Target, a BFN domain-containing protein from the Asgard group: MKPLLDYDFEVGPVVIDKEGATSAIILHLTPGEPVVFPAEFVADIGEKAGLVVMHHKDRVVKIFPVANEDIYLLRIEISDLSRNFLKQLNFAFNDAKLSDIIFTTGVCLRGERCYYECYFIPDQLVVTLNELEDSLKKIPGVSRVVLKKVS

Starting design, a 65-residue minibinder: MKEYDIKDKLPPDLSAEVDDEEEDEENDFFIAELLIKDKDGKVKGKIIFFAFGDQETFFDVDIEE

The predicted pose of the binder on its target:
């Protein structure tokens, strides 16, 4: 009995197998408690900060290492997802010079109700965030635009 | 045809088949519609792939029945 309980409480360096495509560990996810990653995982990332994204539908967490923490979420709720909408979205992004993008995702629920999410750093924009938001709201098929800083 | 990395999104008994594509090199975008089929060829859903510049997005569209 004693040896089985001891392995649950061991704390020490984690040896990460870097010969494969992946390394894996099991962490306990206790509400209200911090999740502590092995120092070797964090050291290999090379950045002191990360954008943490929870994919609610898939219940998956992704961590994107970032050097710049000035990150915004753009969420577009789409009532009519069409090729014309996607073309206009592309034009709006090109016009605004939206280019420093960390992560994008799209989700469609219950048939055609969809949204597009984009996490980005605004430093290279040639328009204000308000101007970007206003231009996106004018695209046919858009029902809502949310633009907010990630905290 | 672009290669689509959707393998992590599909159970082993489902496959993805390109239904329609549109590319515009002048405006630097690509759009594709992929049908998700079971082993009997019945459509179970679709994915819309959207690429502009260096960014790629998949819209995962469920078909309820």

The site combined a target helix, running from Arg83 to Asn94, with a strand from Ile102 to Arg110, nearby Tyr116 and the flanking loops. The binder faced it with a four-stranded sheet. The structures and binding outcomes described here were all computed, and none was measured. Each variant was made from, and compared with, the best design up to that point, called the parent. Mutated residues always belong to the binder.

## Variant 1: Phe29→Tyr/Asp60→Pro

Phe29, on the binder's second strand, lay against target Lys87 and Asn90, while Asp60 on the fourth only grazed target Lys57 and Cys108. The pair was predicted to boost binding and became the parent. Tyr29 kept both contacts, Pro60 stayed peripheral, and binder Glu22 gained packing against target Arg83. A hydroxyl may suit this polar stretch of helix, though either mutation could have been responsible.

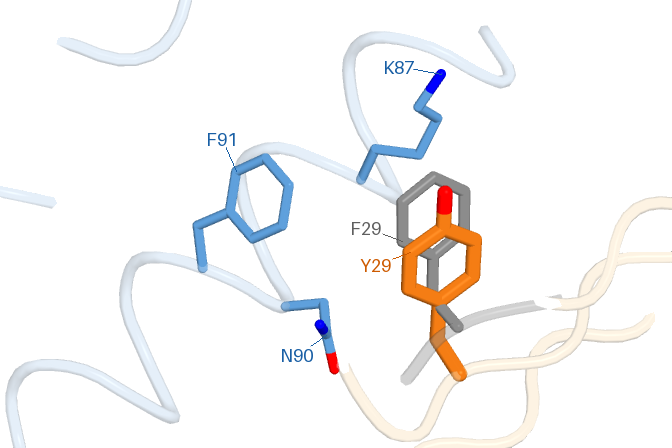
Phe29→Tyr beside target Lys87, Asn90 and Phe91, with the old side chain gray, the new one orange and target residues blue. These views use one predicted model apiece and draw its polar contacts as dashes; some don't hold up in repeat predictions, and the text doesn't count them.

## Variant 2: Phe59→Ser/Glu64→Asp

Phe59, on the fourth strand, nestled among target Leu81, Leu86, Gly106, Cys108 and Tyr116. Glu64, in the tail, brushed target Arg110. The calculation strongly disfavored this variant and could not place it reliably on the target. The likelier cause was serine, which is too small and polar to fill the ring's hydrophobic pocket.

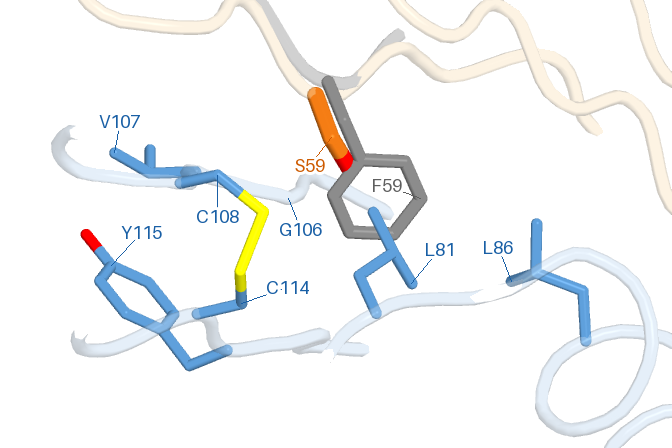
Phe59→Ser among target residues including Leu81, Leu86, Gly106 and Cys108.

## Variant 3: Asn27→Tyr/Ile36→Gln/Ile47→Met

The loop residue Asn27 hydrogen-bonded through its backbone to target Asn90 and Asn94 and rested on Phe91. Neither isoleucine had a lasting target contact. Predicted binding fell sharply, and no dependable arrangement of the complex emerged. Tyrosine may have distorted the loop, or replacing the strand isoleucines may have unsettled the binder's fold.

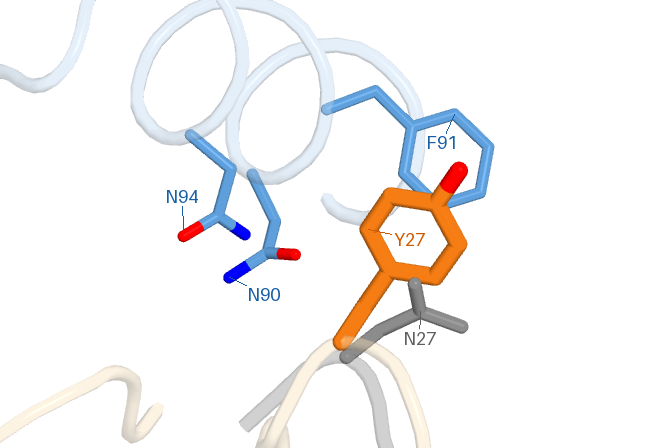
Asn27→Tyr near target Asn90, Phe91 and Asn94.

## Variant 4: Ile31→Tyr/Thr57→His/Phe59→Gln

Ile31 leaned on target Arg83 and Leu86, Thr57 hydrogen-bonded to target Thr104 and touched Thr105 and Tyr116, and Phe59 filled its pocket. Together the mutations were predicted to diminish binding greatly, leaving the binder's placement uncertain. As in variant 2, a polar residue had replaced Phe59, although crowding by the new rings at 31 and 57 could also have contributed.

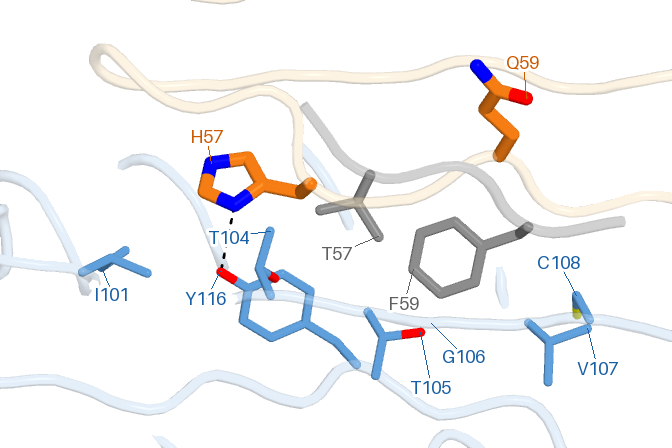
Phe59→Gln and Thr57→His along target Thr104 to Cys108, with Tyr116 nearby.

## Variant 5: Thr57→Gln/Glu64→Gln

Thr57 bonded to Thr104 on the target strand, and Glu64 sat at the fringe near target Arg110. The calculation disfavored the pair. Gln57 kept that bond and reached the backbone of target Thr105 and Gly106, while Gln64 settled against Arg110. However, binder Phe50 lost target Tyr116, and binder Glu22 stopped packing against the helix. The longer residue at 57 may have won hydrogen bonds at the cost of fit elsewhere.

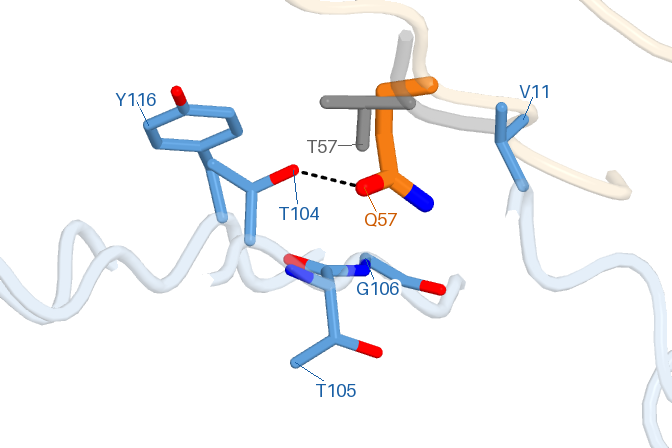
Thr57→Gln beside target Thr104, Thr105, Gly106 and Tyr116.

## Variant 6: Phe52→Arg/Asp54→Asn/Val61→Ile

Phe52, on the third strand, covered target Asn90, Phe93 and Ile101. Asp54 had no steady partner on the target, and Val61 touched target Cys108. This combination was favored by the calculation and carried forward. Arg52 still lay on Phe93 and added hydrogen bonds to target Asn90, Asn94 and the Leu98 backbone, while the contacts at 54 and 61 were unchanged. Arginine probably suited this mixed patch by pairing a nonpolar stem with a hydrogen-bonding tip, though it was not tested alone.

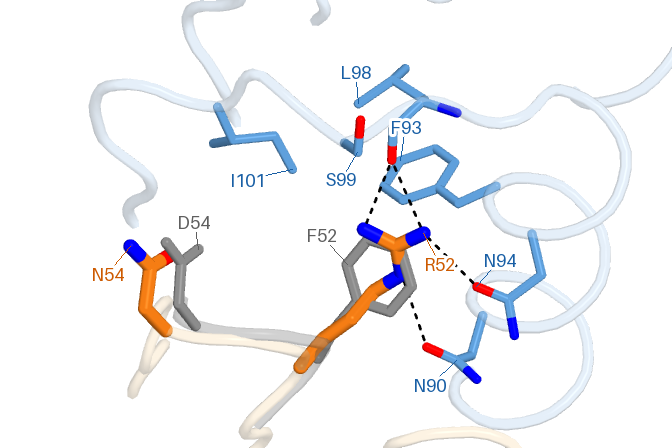
Phe52→Arg and Asp54→Asn near target Asn90, Phe93, Asn94 and Leu98.

## Variant 7: Asn27→Thr

Asn27 tied its loop to target Asn90 and Asn94 through backbone hydrogen bonds and touched Phe91. This single mutation was predicted to diminish binding. Thr27 retained only the Phe91 contact. Asparagine readily adopts turn conformations that are awkward for β-branched threonine, so the side chain may have mattered by positioning the backbone.

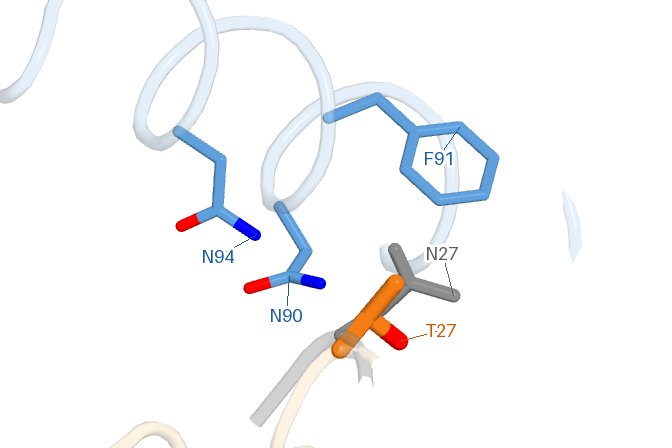
Asn27→Thr next to target Asn90, Phe91 and Asn94.

## Variant 8: Tyr29→Arg/Glu56→Ala

Tyr29 rested on target Lys87 and Asn90, and Glu56 bonded through its backbone to target Thr104. The variant was disfavored by the calculation. Ala56 preserved the bond and Arg29 the packing, but arginine brought a positive charge close to Lys87, and binder Glu22 lost its packing on target Arg83. Charge repulsion was a plausible cause.

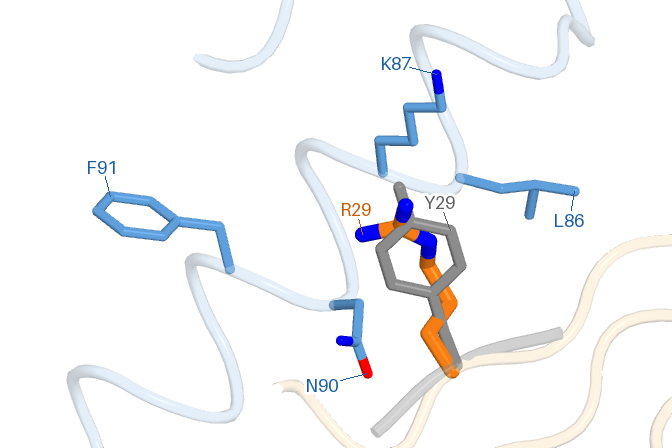
Tyr29→Arg facing target Leu86, Lys87, Asn90 and Phe91.

## Variant 9: Asp19→Val/Phe30→His

Neither Asp19 on the first strand nor Phe30 on the second was in regular contact with the target. The pair was predicted to boost binding and became the parent. Both new residues also stayed off the interface, but binder Ile31 reached target Lys87 and binder Arg52 bonded to the backbone of target Asn90. The effect was presumably indirect, perhaps through valine's preference for strands.

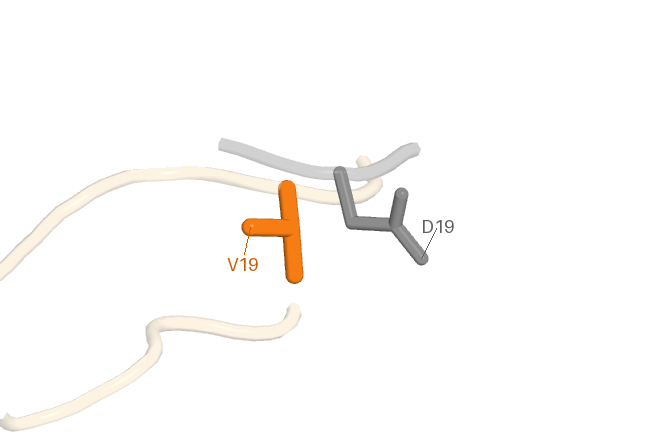
Asp19→Val, with no target residue close enough to be drawn.

## Variant 10: Asp5→Asn

Asp5 lay in the binder's N-terminal loop, with no lasting target contact. Predicted binding was essentially unchanged, and the parent was kept. Asn5 found no partner either, which suggested that this charge mattered little.

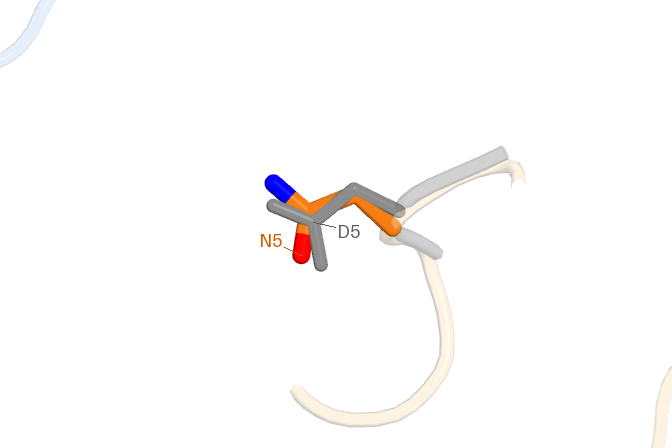
Asp5→Asn, with no target residue near enough to show.

## Variant 11: Asp20→Ser/Phe50→Leu

Asp20 formed a salt bridge with target Arg83, while Phe50 on the third strand spanned target Leu86, Asn90 and Tyr116. The calculation strongly disfavored the pair. Ser20 made only a hydrogen bond to Arg83, and Leu50 reached only Leu86. Giving up both a charge pair and a ring that linked helix to strand probably explained the drop, in unknown proportions.

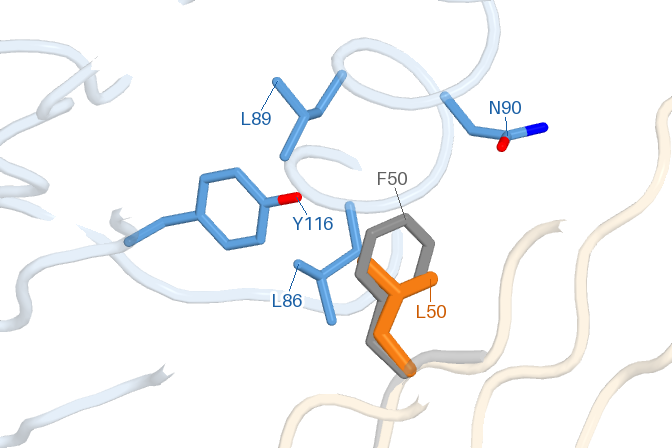
Phe50→Leu among target Leu86, Leu89, Asn90 and Tyr116.

## Variant 12: Leu10→Tyr/Tyr29→Trp/Phe58→Leu

Leu10 in the N-terminal loop and Phe58 on the fourth strand both touched target Phe9. Tyr29 lay on target Lys87, Asn90 and Phe91. The mutations were predicted to diminish binding. The binder shifted, both Phe9 contacts disappeared, Trp29 missed Phe91, and binder Glu22, Asn27 and Ile31 lost packing along the helix. Tryptophan may have been too bulky, but the other mutations could also have moved the binder.

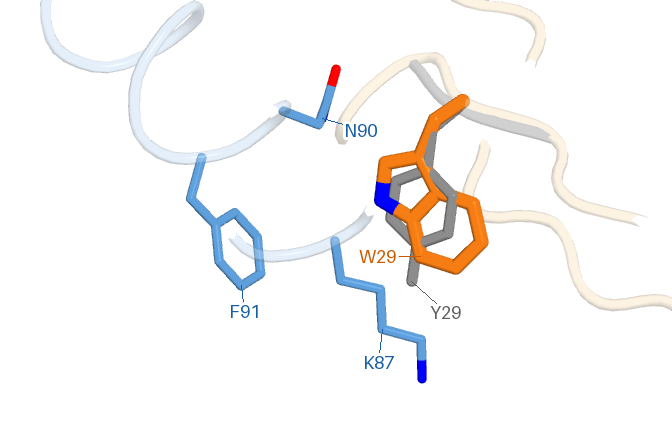
Tyr29→Trp against target Lys87, Asn90 and Phe91.

## Variant 13: Glu22→Thr/Gly45→Ser/Asp62→Glu

Glu22, on the first strand, made salt bridges with target Arg83 and Lys87. Gly45 skimmed target Leu4, and Asp62 bonded to the backbone of target Leu4 and Leu5. The calculation favored the parent over this variant. Thr22 managed only a hydrogen bond to Arg83, and Ser45 and Glu62 lost touch with the target's N-terminus. Removing an acid from between the two basic residues was probably part of the cost.

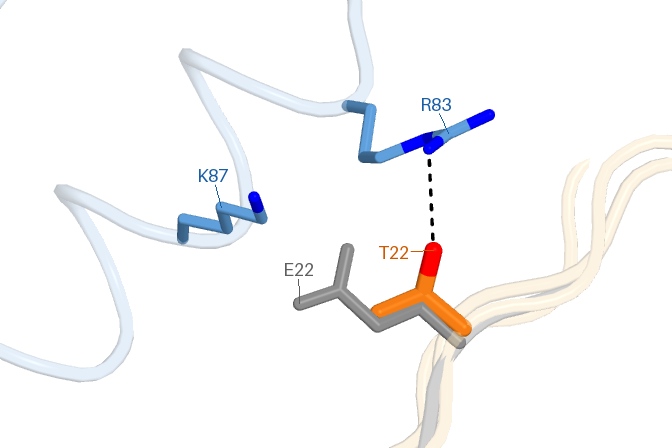
Glu22→Thr opposite target Arg83 and Lys87.

## Variant 14: Leu14→Tyr

Leu14, in the loop before the first strand, touched target Met1. The mutation was predicted to boost binding and was carried forward. Tyr14 had no persistent target contact, so the contacts did not explain the gain.

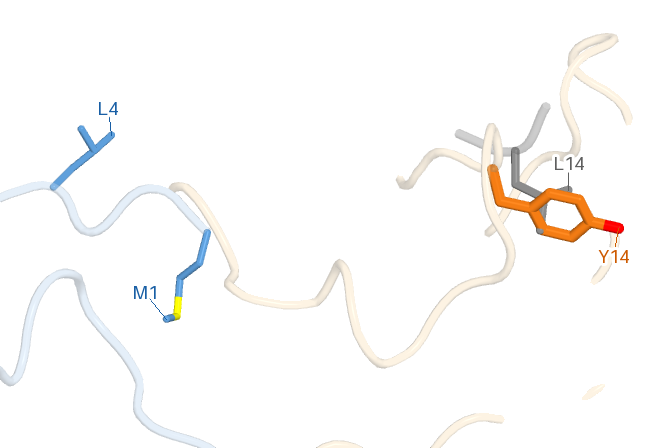
Leu14→Tyr near target Met1 and Leu4.

## Variant 15: Arg52→His/Gln55→Glu/Ile61→Leu

Arg52 bonded to target Asn90, Asn94 and Leu98, Gln55 on the fourth strand bonded to the backbone of target Ile101 and Ile102, and Ile61 touched target Cys108. This set was disfavored by the calculation. Leu61 kept its contact, but His52 no longer reached Asn94 and Glu55 lost its backbone bonds. Unlike glutamine, charged glutamate cannot donate hydrogen bonds to carbonyls. New bonds from binder Asn54 to target Ser99 and Ile101 apparently did not compensate.

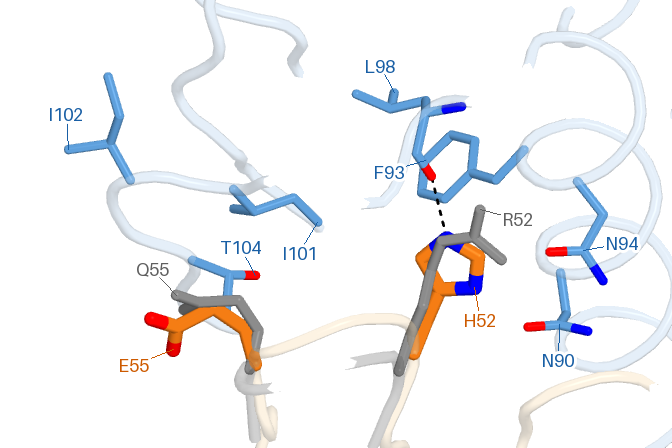
Arg52→His and Gln55→Glu near target Asn90, Asn94, Ile101 and Ile102.

## Variant 16: Asp28→Asn/Phe49→Ala

Asp28 made glancing contact with target Asn90, and Phe49 on the third strand had no steady target partner. Binding was predicted to diminish. Neither position changed its contacts, though binder Ile31 lost target Lys87 and binder Gln55 lost its packing on target Thr104. Removing the large ring may have loosened the binder's own core.

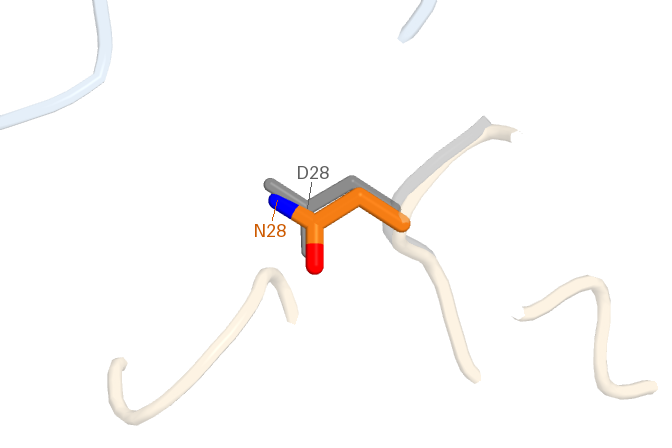
Asp28→Asn, with no target residue close enough to appear.

## Variant 17: Asp28→His/Ile48→Val/Gln55→Ile

Asp28 sat at the edge of the site by target Asn90, Ile48 touched target Leu81, and Gln55 bonded to the backbone of target Ile101 and Ile102. The calculation disfavored the combination. His28 remained marginal and Val48 kept Leu81, but Ile55 could only lean on Ile101. As in variant 15, losing the glutamine's hydrogen bonds was a likely contributor.

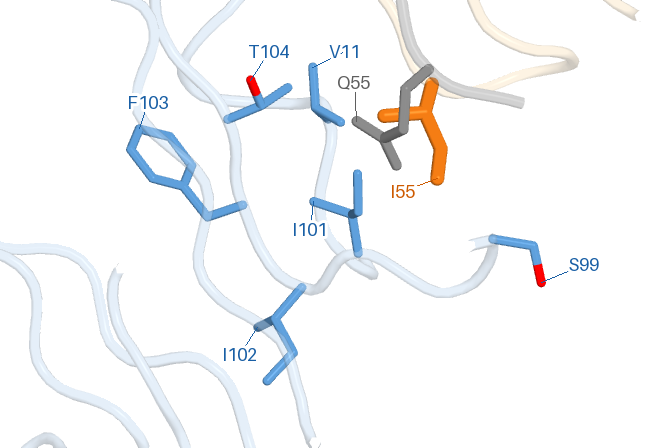
Gln55→Ile beside target Ile101, Ile102, Phe103 and Thr104.

## Variant 18: Ile31→Thr/Arg52→Lys

Ile31 fitted against target Arg83, Leu86 and Lys87, and Arg52 linked target Asn90 and Asn94 to the Leu98 backbone. These mutations were predicted to diminish binding. Thr31 bonded to Arg83 but lost Lys87, and binder Glu22 and Tyr29 also lost packing on the helix. Lys52 held both asparagines but missed Leu98. Reduced nonpolar bulk at 31 and lysine's narrower tip may each have played a part.

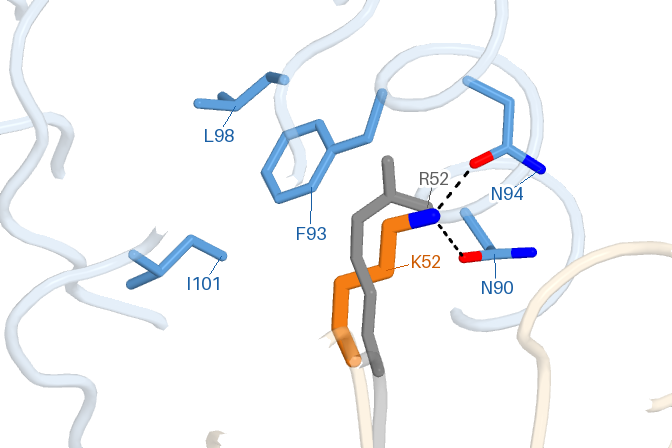
Arg52→Lys near target Asn90, Phe93, Asn94, Leu98 and Ile101.

## Variant 19: Lys2→Arg/Ile6→Val/Glu23→Asp

Lys2 and Ile6 in the N-terminal loop and Glu23 on the first strand all lacked steady target contacts. The calculation favored these conservative mutations, and they were kept. The new residues stayed clear of the target, but binder Lys46 formed a salt bridge with target Glu112, and binder Phe59 and Ile61 reached target Cys114 and Gly111, respectively. How the mutations produced these gains was unclear.

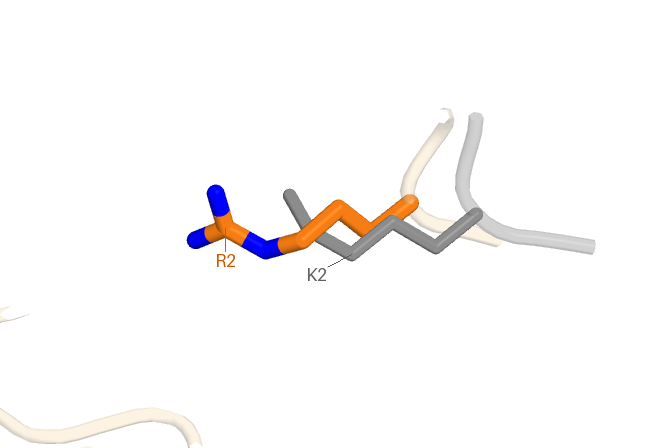
Lys2→Arg, with no target residue near enough to be drawn.

## Final design

Variant 19 was the best design overall: MREYDVKDKLPPDYSAEVVDEEDDEENDYHIAELLIKDKDGKVKGKIIFFARGNQETFFPIDIEE

It combined the mutations of variants 1, 6, 9, 14 and 19. It was predicted to bind far better than the starting design, and its interface was modelled with confidence.

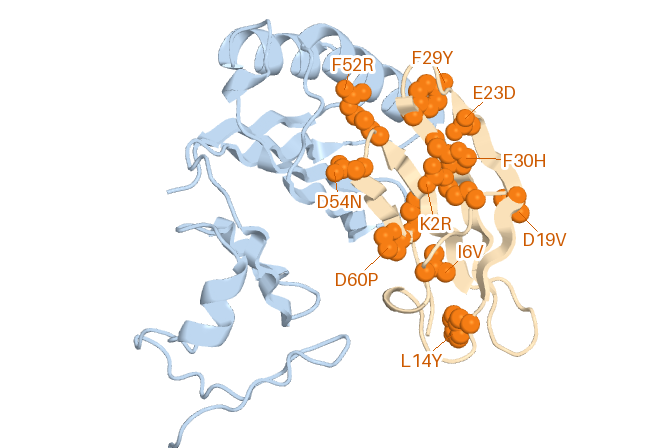
The whole final complex, with the target pale blue, the binder pale orange and side chains that differ from the start as orange spheres.

## What the target wanted

The predictions favored an aromatic center, with binder Phe59 in the pocket formed by target Leu81, Leu86, Cys108 and Tyr116, and binder Phe50 linking helix to strand. Aliphatic residues at binder positions 31, 48 and 61 flanked these rings.

Along the target helix, the preferred binder had acids at 20 and 22 facing Arg83 and Lys87, a neutral ring of tyrosine's size at 29, and asparagine shaping the loop at 27. Arginine at 52 reached target Asn90, Asn94 and Leu98 together. Along the target strand, the calculation favored an amide at binder position 55 and a compact threonine at 57.

Variants were disfavored when they shrank the central rings, removed the acids, placed positive charge beside target Lys87, or gave up the backbone bonds involving binder Asn27 or Gln55. Most carried several mutations, so these preferences were largely inferred. Extra hydrogen bonds did not guarantee a predicted gain, while some mutations away from the interface brought one.